# A Nanobody Against a NUDIX Protein, Residue by Residue

Target, NUDIX domain-containing protein from Enterococcus gallinarum: MDEKLYFSYVVIITKYKGKYLFVKHKDRETFEIPGGKIDPGETAYEAAKRELFEETGALLFSVQKIFYYEVSTSSKTDYGIVFVSDITKKGMS

Starting nanobody: QVQLQESGGGLVQAGSSLRLACAATGSNFSLFNMGWYRQAPGKQRGMVAIIDILGSTNYADSVKGRFTISRDNAKNTVYLQMNSLKPEDTATYYCHAIDLGFRDRHGRPGDYWGQGTQVTVSS

## The site

NUDIX proteins are typically hydrolases acting on nucleoside diphosphate compounds. Residues are numbered sequentially along each chain shown, so nanobody numbers may differ from standard antibody schemes. Structures and effects alike were worked out by computation on modelled interfaces; nothing here was measured.

The target offers two kinds of surface. One is an apolar patch built from Val11, Ile13, Ile33, Phe67, Tyr69 and Val82, with Tyr20 and Phe22 nearby. The other is more polar: the loop from Arg28 to Glu32, and the strand edge leading to Ser72.

In the starting model, the binder's CDR2 residues Ile50, Asp52, Ile53 and Leu54 lie against the apolar patch and Phe22. In CDR3, Leu100 joins them, while Gly101 and Arg103 pair backbone to backbone with target Ser72. Framework Arg45 forms a salt bridge with target Glu29. Each round below changes the current lead, which at first is this starting design.

## Leu100→Tyr

Problem: Binder Leu100, in CDR3, sits against target Val11 and Tyr69. What happens when this aliphatic side chain becomes a larger aromatic one with a hydroxyl?

Solution: The edit is predicted to improve binding, and Tyr100 is carried forward. It keeps both contacts, adds Ile33, and its side chain hydrogen-bonds to the backbone of Ile33. Elsewhere, binder Asn33 gains a hydrogen bond to the backbone of target Phe31. Tyrosine probably suits this spot because it pairs apolar contact with a polar group.

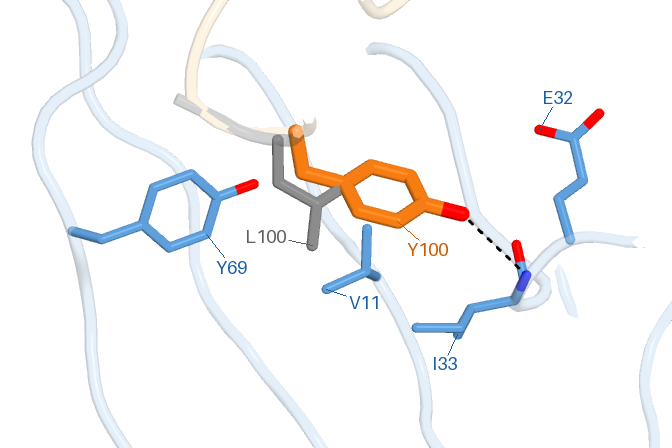
Leu100→Tyr, with the old side chain gray, the new one orange, and target Val11, Glu32, Ile33 and Tyr69 blue. In every panel, a dashed line is a polar contact in that particular model; the discussion ignores those that don't recur across predictions.

## Ile50→Val and Ser56→Asn

Problem: Two CDR2 residues change together. Ile50 rests on target Phe22 and Phe31; Ser56 rests on Tyr20. How does the pair fare?

Solution: Predicted affinity increases, and both edits join the current lead. Val50 keeps Phe22 but gives up Phe31, as a smaller side chain might, while Asn56 still lies on Tyr20. The contacts don't account for the gain, and this round cannot say which edit earned it.

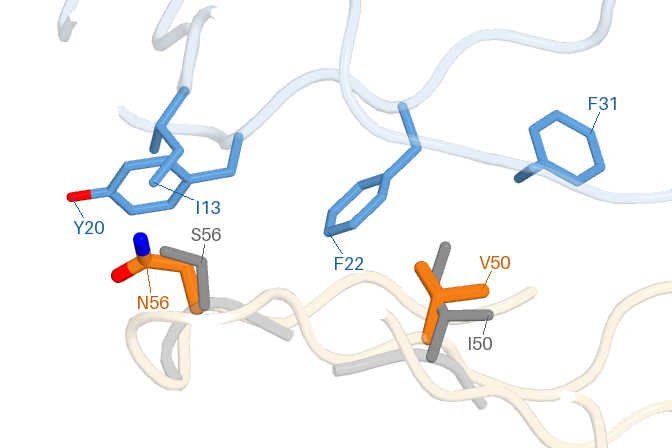
Ile50→Val and Ser56→Asn, with target Ile13, Tyr20, Phe22 and Phe31.

## Tyr100→Leu

Problem: Tyr100 now touches target Val11, Ile33 and Tyr69 and hydrogen-bonds to the Ile33 backbone. Does leucine still serve here, now that CDR2 has changed?

Solution: The variant ranks much lower, so Tyr100 stays. Leu100 makes only slight contact with Val11, Tyr69 and Val71, and the hydrogen bond is gone. Neighbouring Asp52 and Ile53 also lose apolar contacts. Leucine has no polar group to replace the hydroxyl, which likely accounts for part of the drop.

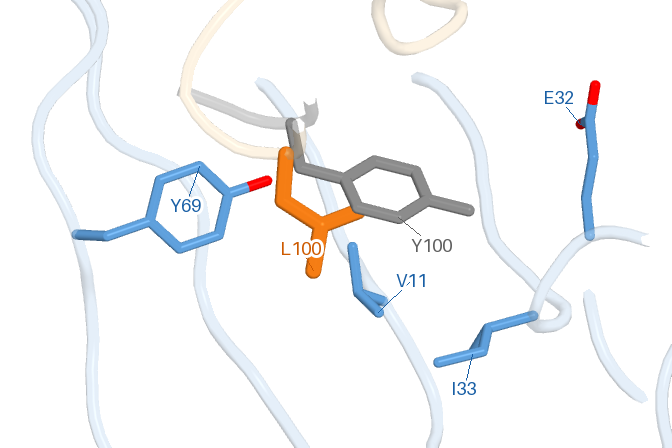
Tyr100→Leu, with target Val11, Glu32, Ile33 and Tyr69.

## Ile98→Arg

Problem: Ile98, in CDR3, lies against target Glu32, an acidic residue. Would a positively charged side chain do better in its place?

Solution: This edit is predicted to impair binding severely, and Ile98 is kept. Arg98 does form a salt bridge with Glu32 and a hydrogen bond to Thr30. But the whole pose shifts, and the binder's Asn33 and Tyr37 lose their hydrogen bonds to the Phe31 backbone. The new charge pairing probably doesn't repay those losses.

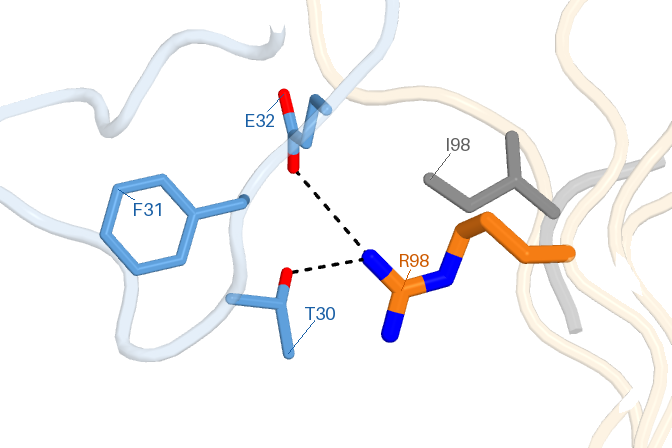
Ile98→Arg, with target Thr30, Phe31 and Glu32.

## Asn33→Gly and Tyr100→Ser

Problem: Asn33, in CDR1, hydrogen-bonds through its side chain to the Phe31 backbone. Tyr100 holds its contacts with Val11, Ile33 and Tyr69. What if both side chains are cut down at once?

Solution: Predicted affinity falls sharply, and neither edit is kept. Gly33 has no steady contact with the target, and residue 100 is left with a backbone hydrogen bond to Tyr69. Binder Asn58 and Gly101 lose hydrogen bonds too. Both edits remove side chain contacts, so the damage can't be divided between them.

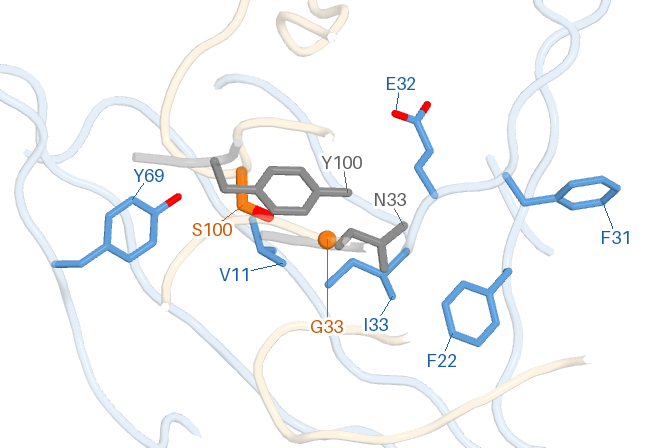
Asn33→Gly and Tyr100→Ser, with target Val11, Phe22, Phe31, Glu32, Ile33 and Tyr69.

## Thr57→Trp

Problem: Thr57, in CDR2, only grazes target Tyr20 and Phe22. What does the largest aromatic side chain do at this margin of the interface?

Solution: The variant ranks higher, and Trp57 enters the current lead. Oddly, Trp57 itself touches Tyr20 and Phe22 no more firmly than threonine did. The visible changes are next door: Asp52 now reaches Ile13, and Asn56 hydrogen-bonds to Tyr20. Trp57 may help indirectly, though its own contacts don't show how.

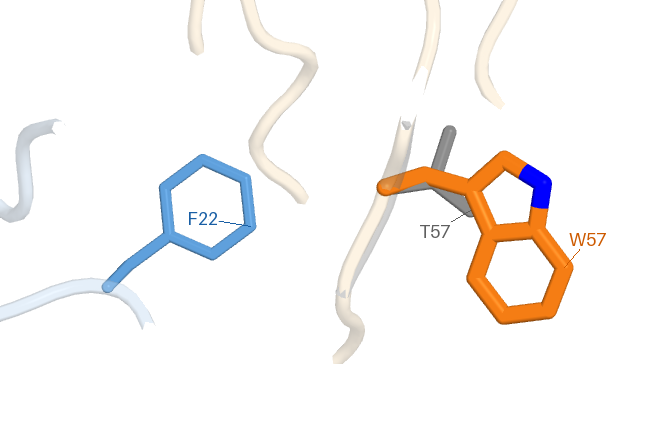
Thr57→Trp, with target Phe22.

## Asp52→Tyr

Problem: Asp52, in CDR2, is an acidic residue lying among target Ile13, Phe22 and Ile33. Would an aromatic side chain suit such apolar company better?

Solution: Predicted affinity is lower, and Asp52 remains. Tyr52 touches the same three residues, so its own contacts don't explain the result. Around it, Ile53 loses Ile33, Asn56 loses its hydrogen bond to Tyr20, and the salt bridge between binder Asp111 and target Arg28 disappears. Disturbed neighbours are the likelier cause.

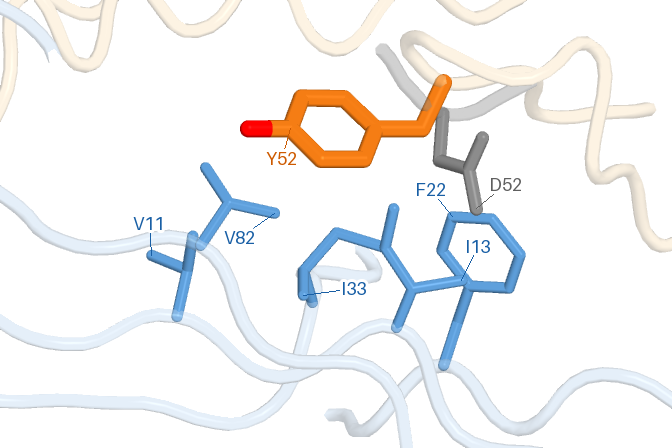
Asp52→Tyr, with target Val11, Ile13, Phe22, Ile33 and Val82.

## Asn56→Arg

Problem: Asn56 both lies on target Tyr20 and hydrogen-bonds to it. Can a longer, positively charged side chain take over?

Solution: The edit is predicted to impair binding, so asparagine stays. Arg56 keeps both the packing and the hydrogen bond to Tyr20. Nothing in the contacts explains why it ranks lower.

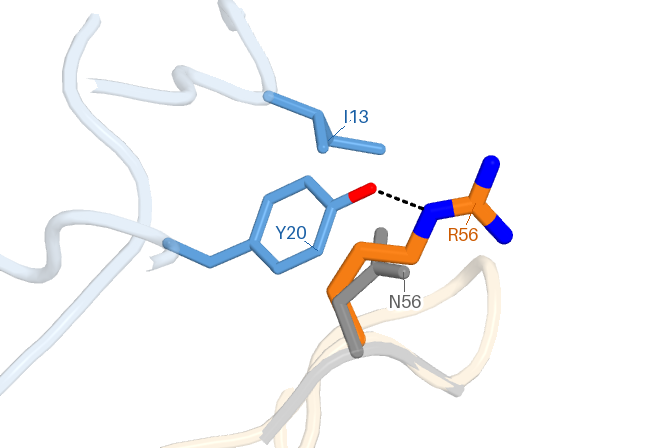
Asn56→Arg, with target Ile13 and Tyr20.

## Asn56→Leu

Problem: The same position, again starting from asparagine with its packing and hydrogen bond to Tyr20. What does a purely apolar side chain of similar size do?

Solution: Predicted affinity decreases markedly, and the current lead is unchanged. Leu56 still rests on Tyr20 but cannot hydrogen-bond through its side chain, and nearby Ile53 loses Ile13. The missing polar group is a plausible reason.

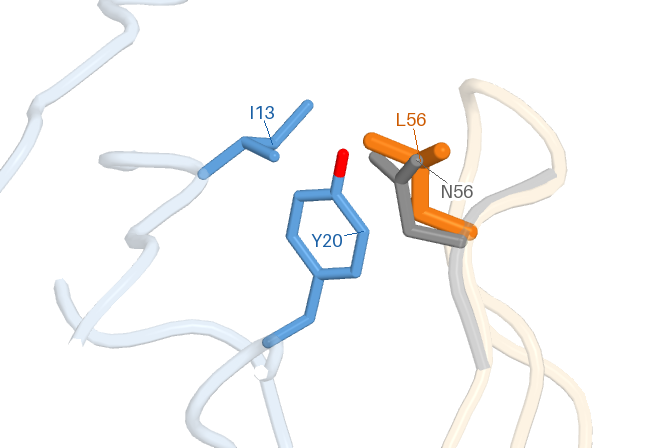
Asn56→Leu, with target Ile13 and Tyr20.

## Gly107→Trp

Problem: Gly107, in CDR3, has no side chain and only brushes target Tyr9. Can a large aromatic residue capture more surface there?

Solution: The variant ranks far lower, and Gly107 is retained. Trp107 does find new contacts, with target Ser8 and Lys37, while Asp52 loses Ile13. Polar surroundings probably offer a bulky, mostly apolar side chain little reward.

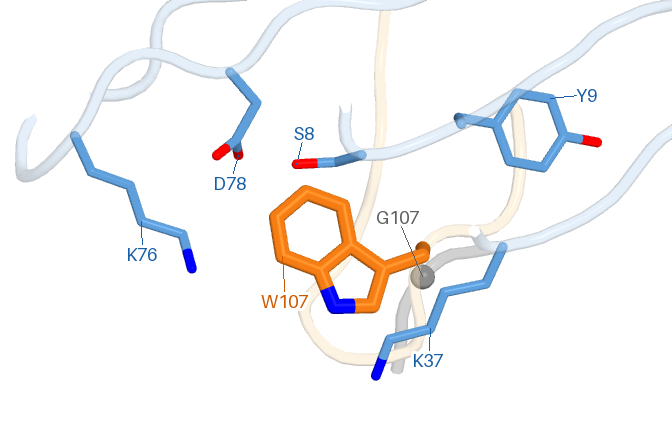
Gly107→Trp, with target Ser8, Tyr9, Lys37, Lys76 and Asp78.

## Asp52→Ser

Problem: Asp52 again, with its contacts to Ile13, Phe22 and Ile33. What if the side chain stays polar but becomes smaller and uncharged?

Solution: Binding is predicted to suffer badly, and Asp52 stays. The model doesn't settle on a trustworthy arrangement for this variant, so there are no new contacts to read and no firm reason to give.

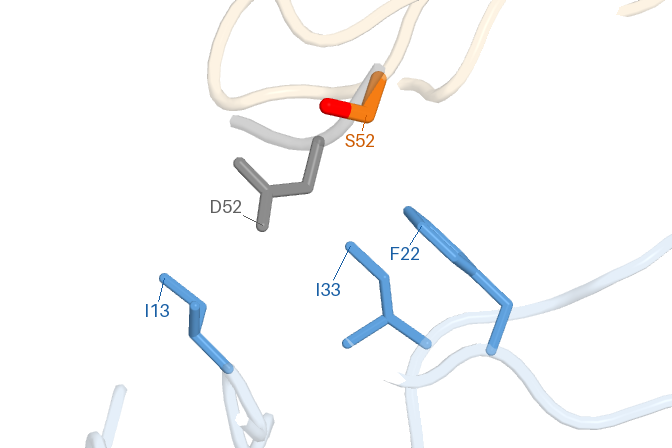
Asp52→Ser, with target Ile13, Phe22 and Ile33.

## Trp57→Glu and Arg103→Ile

Problem: Trp57 grazes Tyr20 and Phe22. Arg103, in CDR3, lies on target Tyr9 and Val71 and pairs through its backbone with Ser72. What follows when one becomes acidic and the other aliphatic?

Solution: Predicted affinity drops steeply, and both edits are discarded. Glu57 has no steady contact. Ile103 lies on Tyr69 and Val71 but loses Tyr9 and the backbone pairing with Ser72. That lost pairing may matter, yet the two edits came together and their shares are unknown.

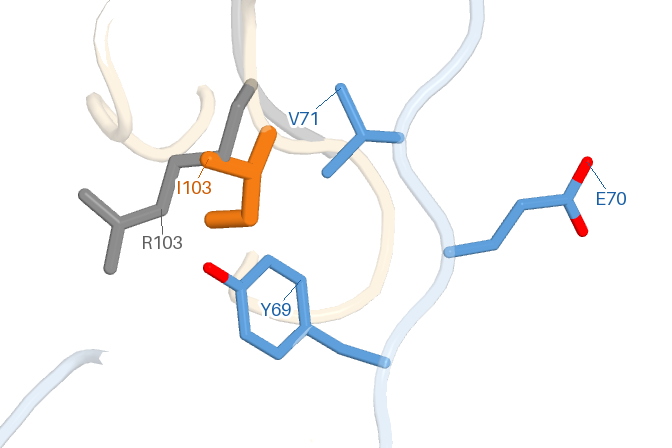
Arg103→Ile, with the old binder laid onto the new pose and target Tyr69, Glu70 and Val71.

## Asn56→Thr

Problem: Asn56 packs against and hydrogen-bonds to Tyr20. Threonine is also polar, but smaller. Is that enough?

Solution: It ranks lower than the current lead, which keeps Asn56. Thr56 stays on Tyr20 without the hydrogen bond, and Ile53 loses Ile33. Having a polar group is apparently not sufficient if it doesn't engage Tyr20.

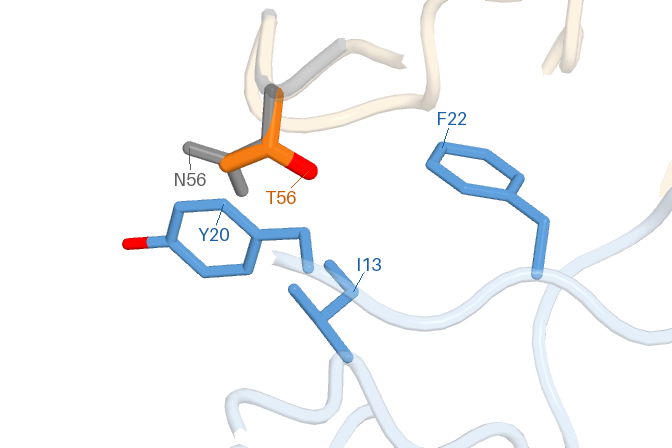
Asn56→Thr, with target Ile13, Tyr20 and Phe22.

## Asp52→Val

Problem: Asp52 touches three apolar target residues. How does a compact apolar side chain compare?

Solution: The edit is predicted to impair binding, and aspartate holds its place. Val52 meets the same Ile13, Phe22 and Ile33. Binder Phe32 gains Phe67, Tyr69 and Val82, but Leu31 loses Tyr69 and Ile53 loses Ile13 and Ile33. The rearrangement around residue 52 is probably a net cost.

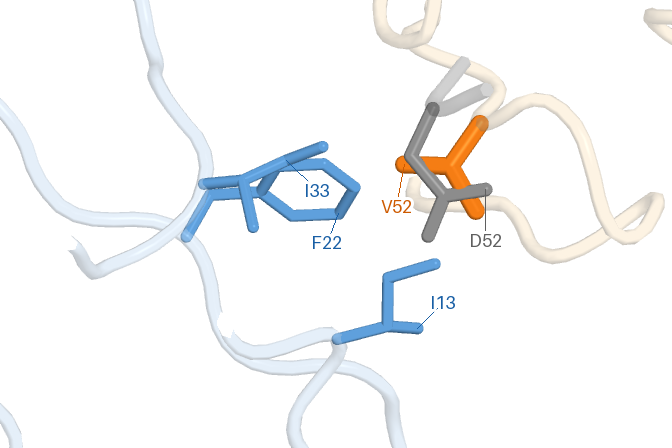
Asp52→Val, with target Ile13, Phe22 and Ile33.

## Asn56→Trp

Problem: Asn56 has its packing and hydrogen bond with Tyr20, itself an aromatic residue. Would a large aromatic partner be an improvement?

Solution: Predicted affinity is lower, and Asn56 is kept. Trp56 still packs against Tyr20, but the hydrogen bond is absent, and the added aromatic surface probably doesn't make up for it.

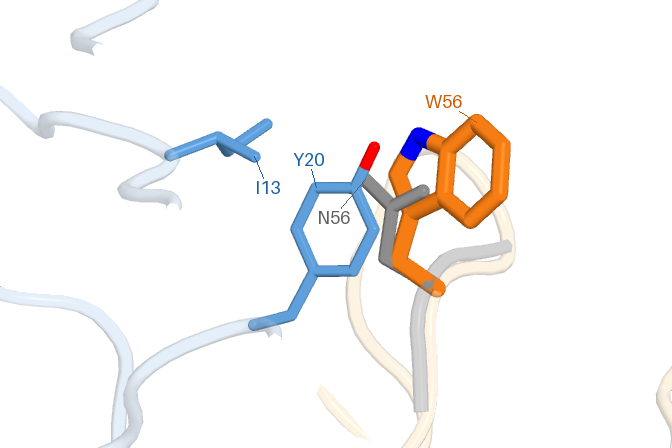
Asn56→Trp, with target Ile13 and Tyr20.

## Asp52→Trp

Problem: Asp52 touches Ile13, Phe22 and Ile33. Can the bulkiest aromatic side chain cover more of the apolar patch?

Solution: It ranks lower, and Asp52 stays. Trp52 does spread across Val11, Ile13, Ile33 and Val82, though it leaves Phe22. Ile53 meanwhile loses Ile13, Ile33 and Val82. The large side chain has probably displaced its neighbour rather than added to it.

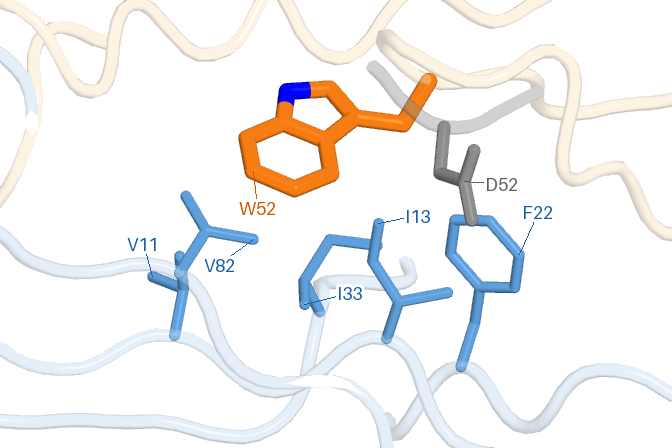
Asp52→Trp, with target Val11, Ile13, Phe22, Ile33 and Val82.

## The best design

The overall best is the lead that took in Leu100→Tyr, Ile50→Val, Ser56→Asn and Thr57→Trp. Its predicted affinity is far higher than the starting design's, and its modelled interface is confident.

Final nanobody: QVQLQESGGGLVQAGSSLRLACAATGSNFSLFNMGWYRQAPGKQRGMVAVIDILGNWNYADSVKGRFTISRDNAKNTVYLQMNSLKPEDTATYYCHAIDYGFRDRHGRPGDYWGQGTQVTVSS

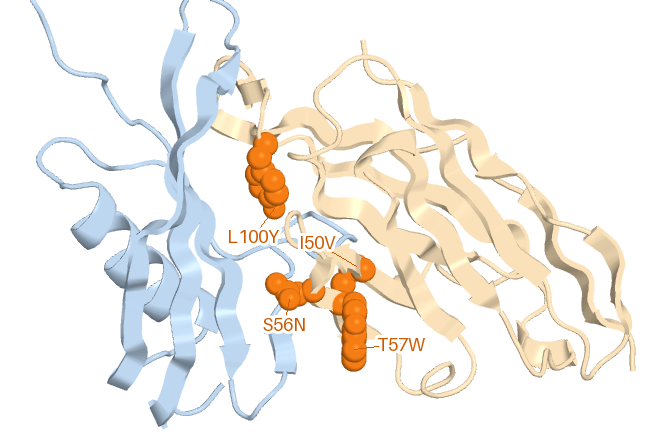
The whole final complex, target pale blue and binder pale orange, with the side chains that differ from the start shown as orange spheres.

## What this target wants from a binder

At position 100, the predictions favor tyrosine: an aromatic side chain against Val11, Ile33 and Tyr69, with a hydroxyl for the Ile33 backbone. Leucine ranks lower in both backgrounds tried; serine was tested only alongside the loss of Asn33.

At position 56, they favor asparagine, which both packs against and hydrogen-bonds to Tyr20. Leucine, threonine and tryptophan lose the hydrogen bond and rank lower. Arginine keeps it and still ranks lower, so that bond isn't the whole story.

At position 52, they favor aspartate over tyrosine, tryptophan, valine and serine. All four remove the negative charge, but no contact shows what that charge does. The practical lesson is that apolar surroundings don't guarantee a welcome for an apolar replacement, especially when Ile53 next door already covers the patch.

Tryptophan is favored over threonine at 57, for reasons the contacts leave open. Valine at 50 came in with Asn56, so its own value is unproven. At 98, isoleucine is preferred to arginine, a warning against buying one salt bridge at the price of the pose. At 107, glycine is preferred to tryptophan.

The models also suggest preserving the Asn33 hydrogen bond to Phe31 and the backbone pairing of Gly101 and Arg103 with Ser72, although no round isolates either. Overall, the predictions favor side chains that meet the apolar patch while satisfying nearby polar groups, and they disfavor bulk or charge that unsettles the neighbours.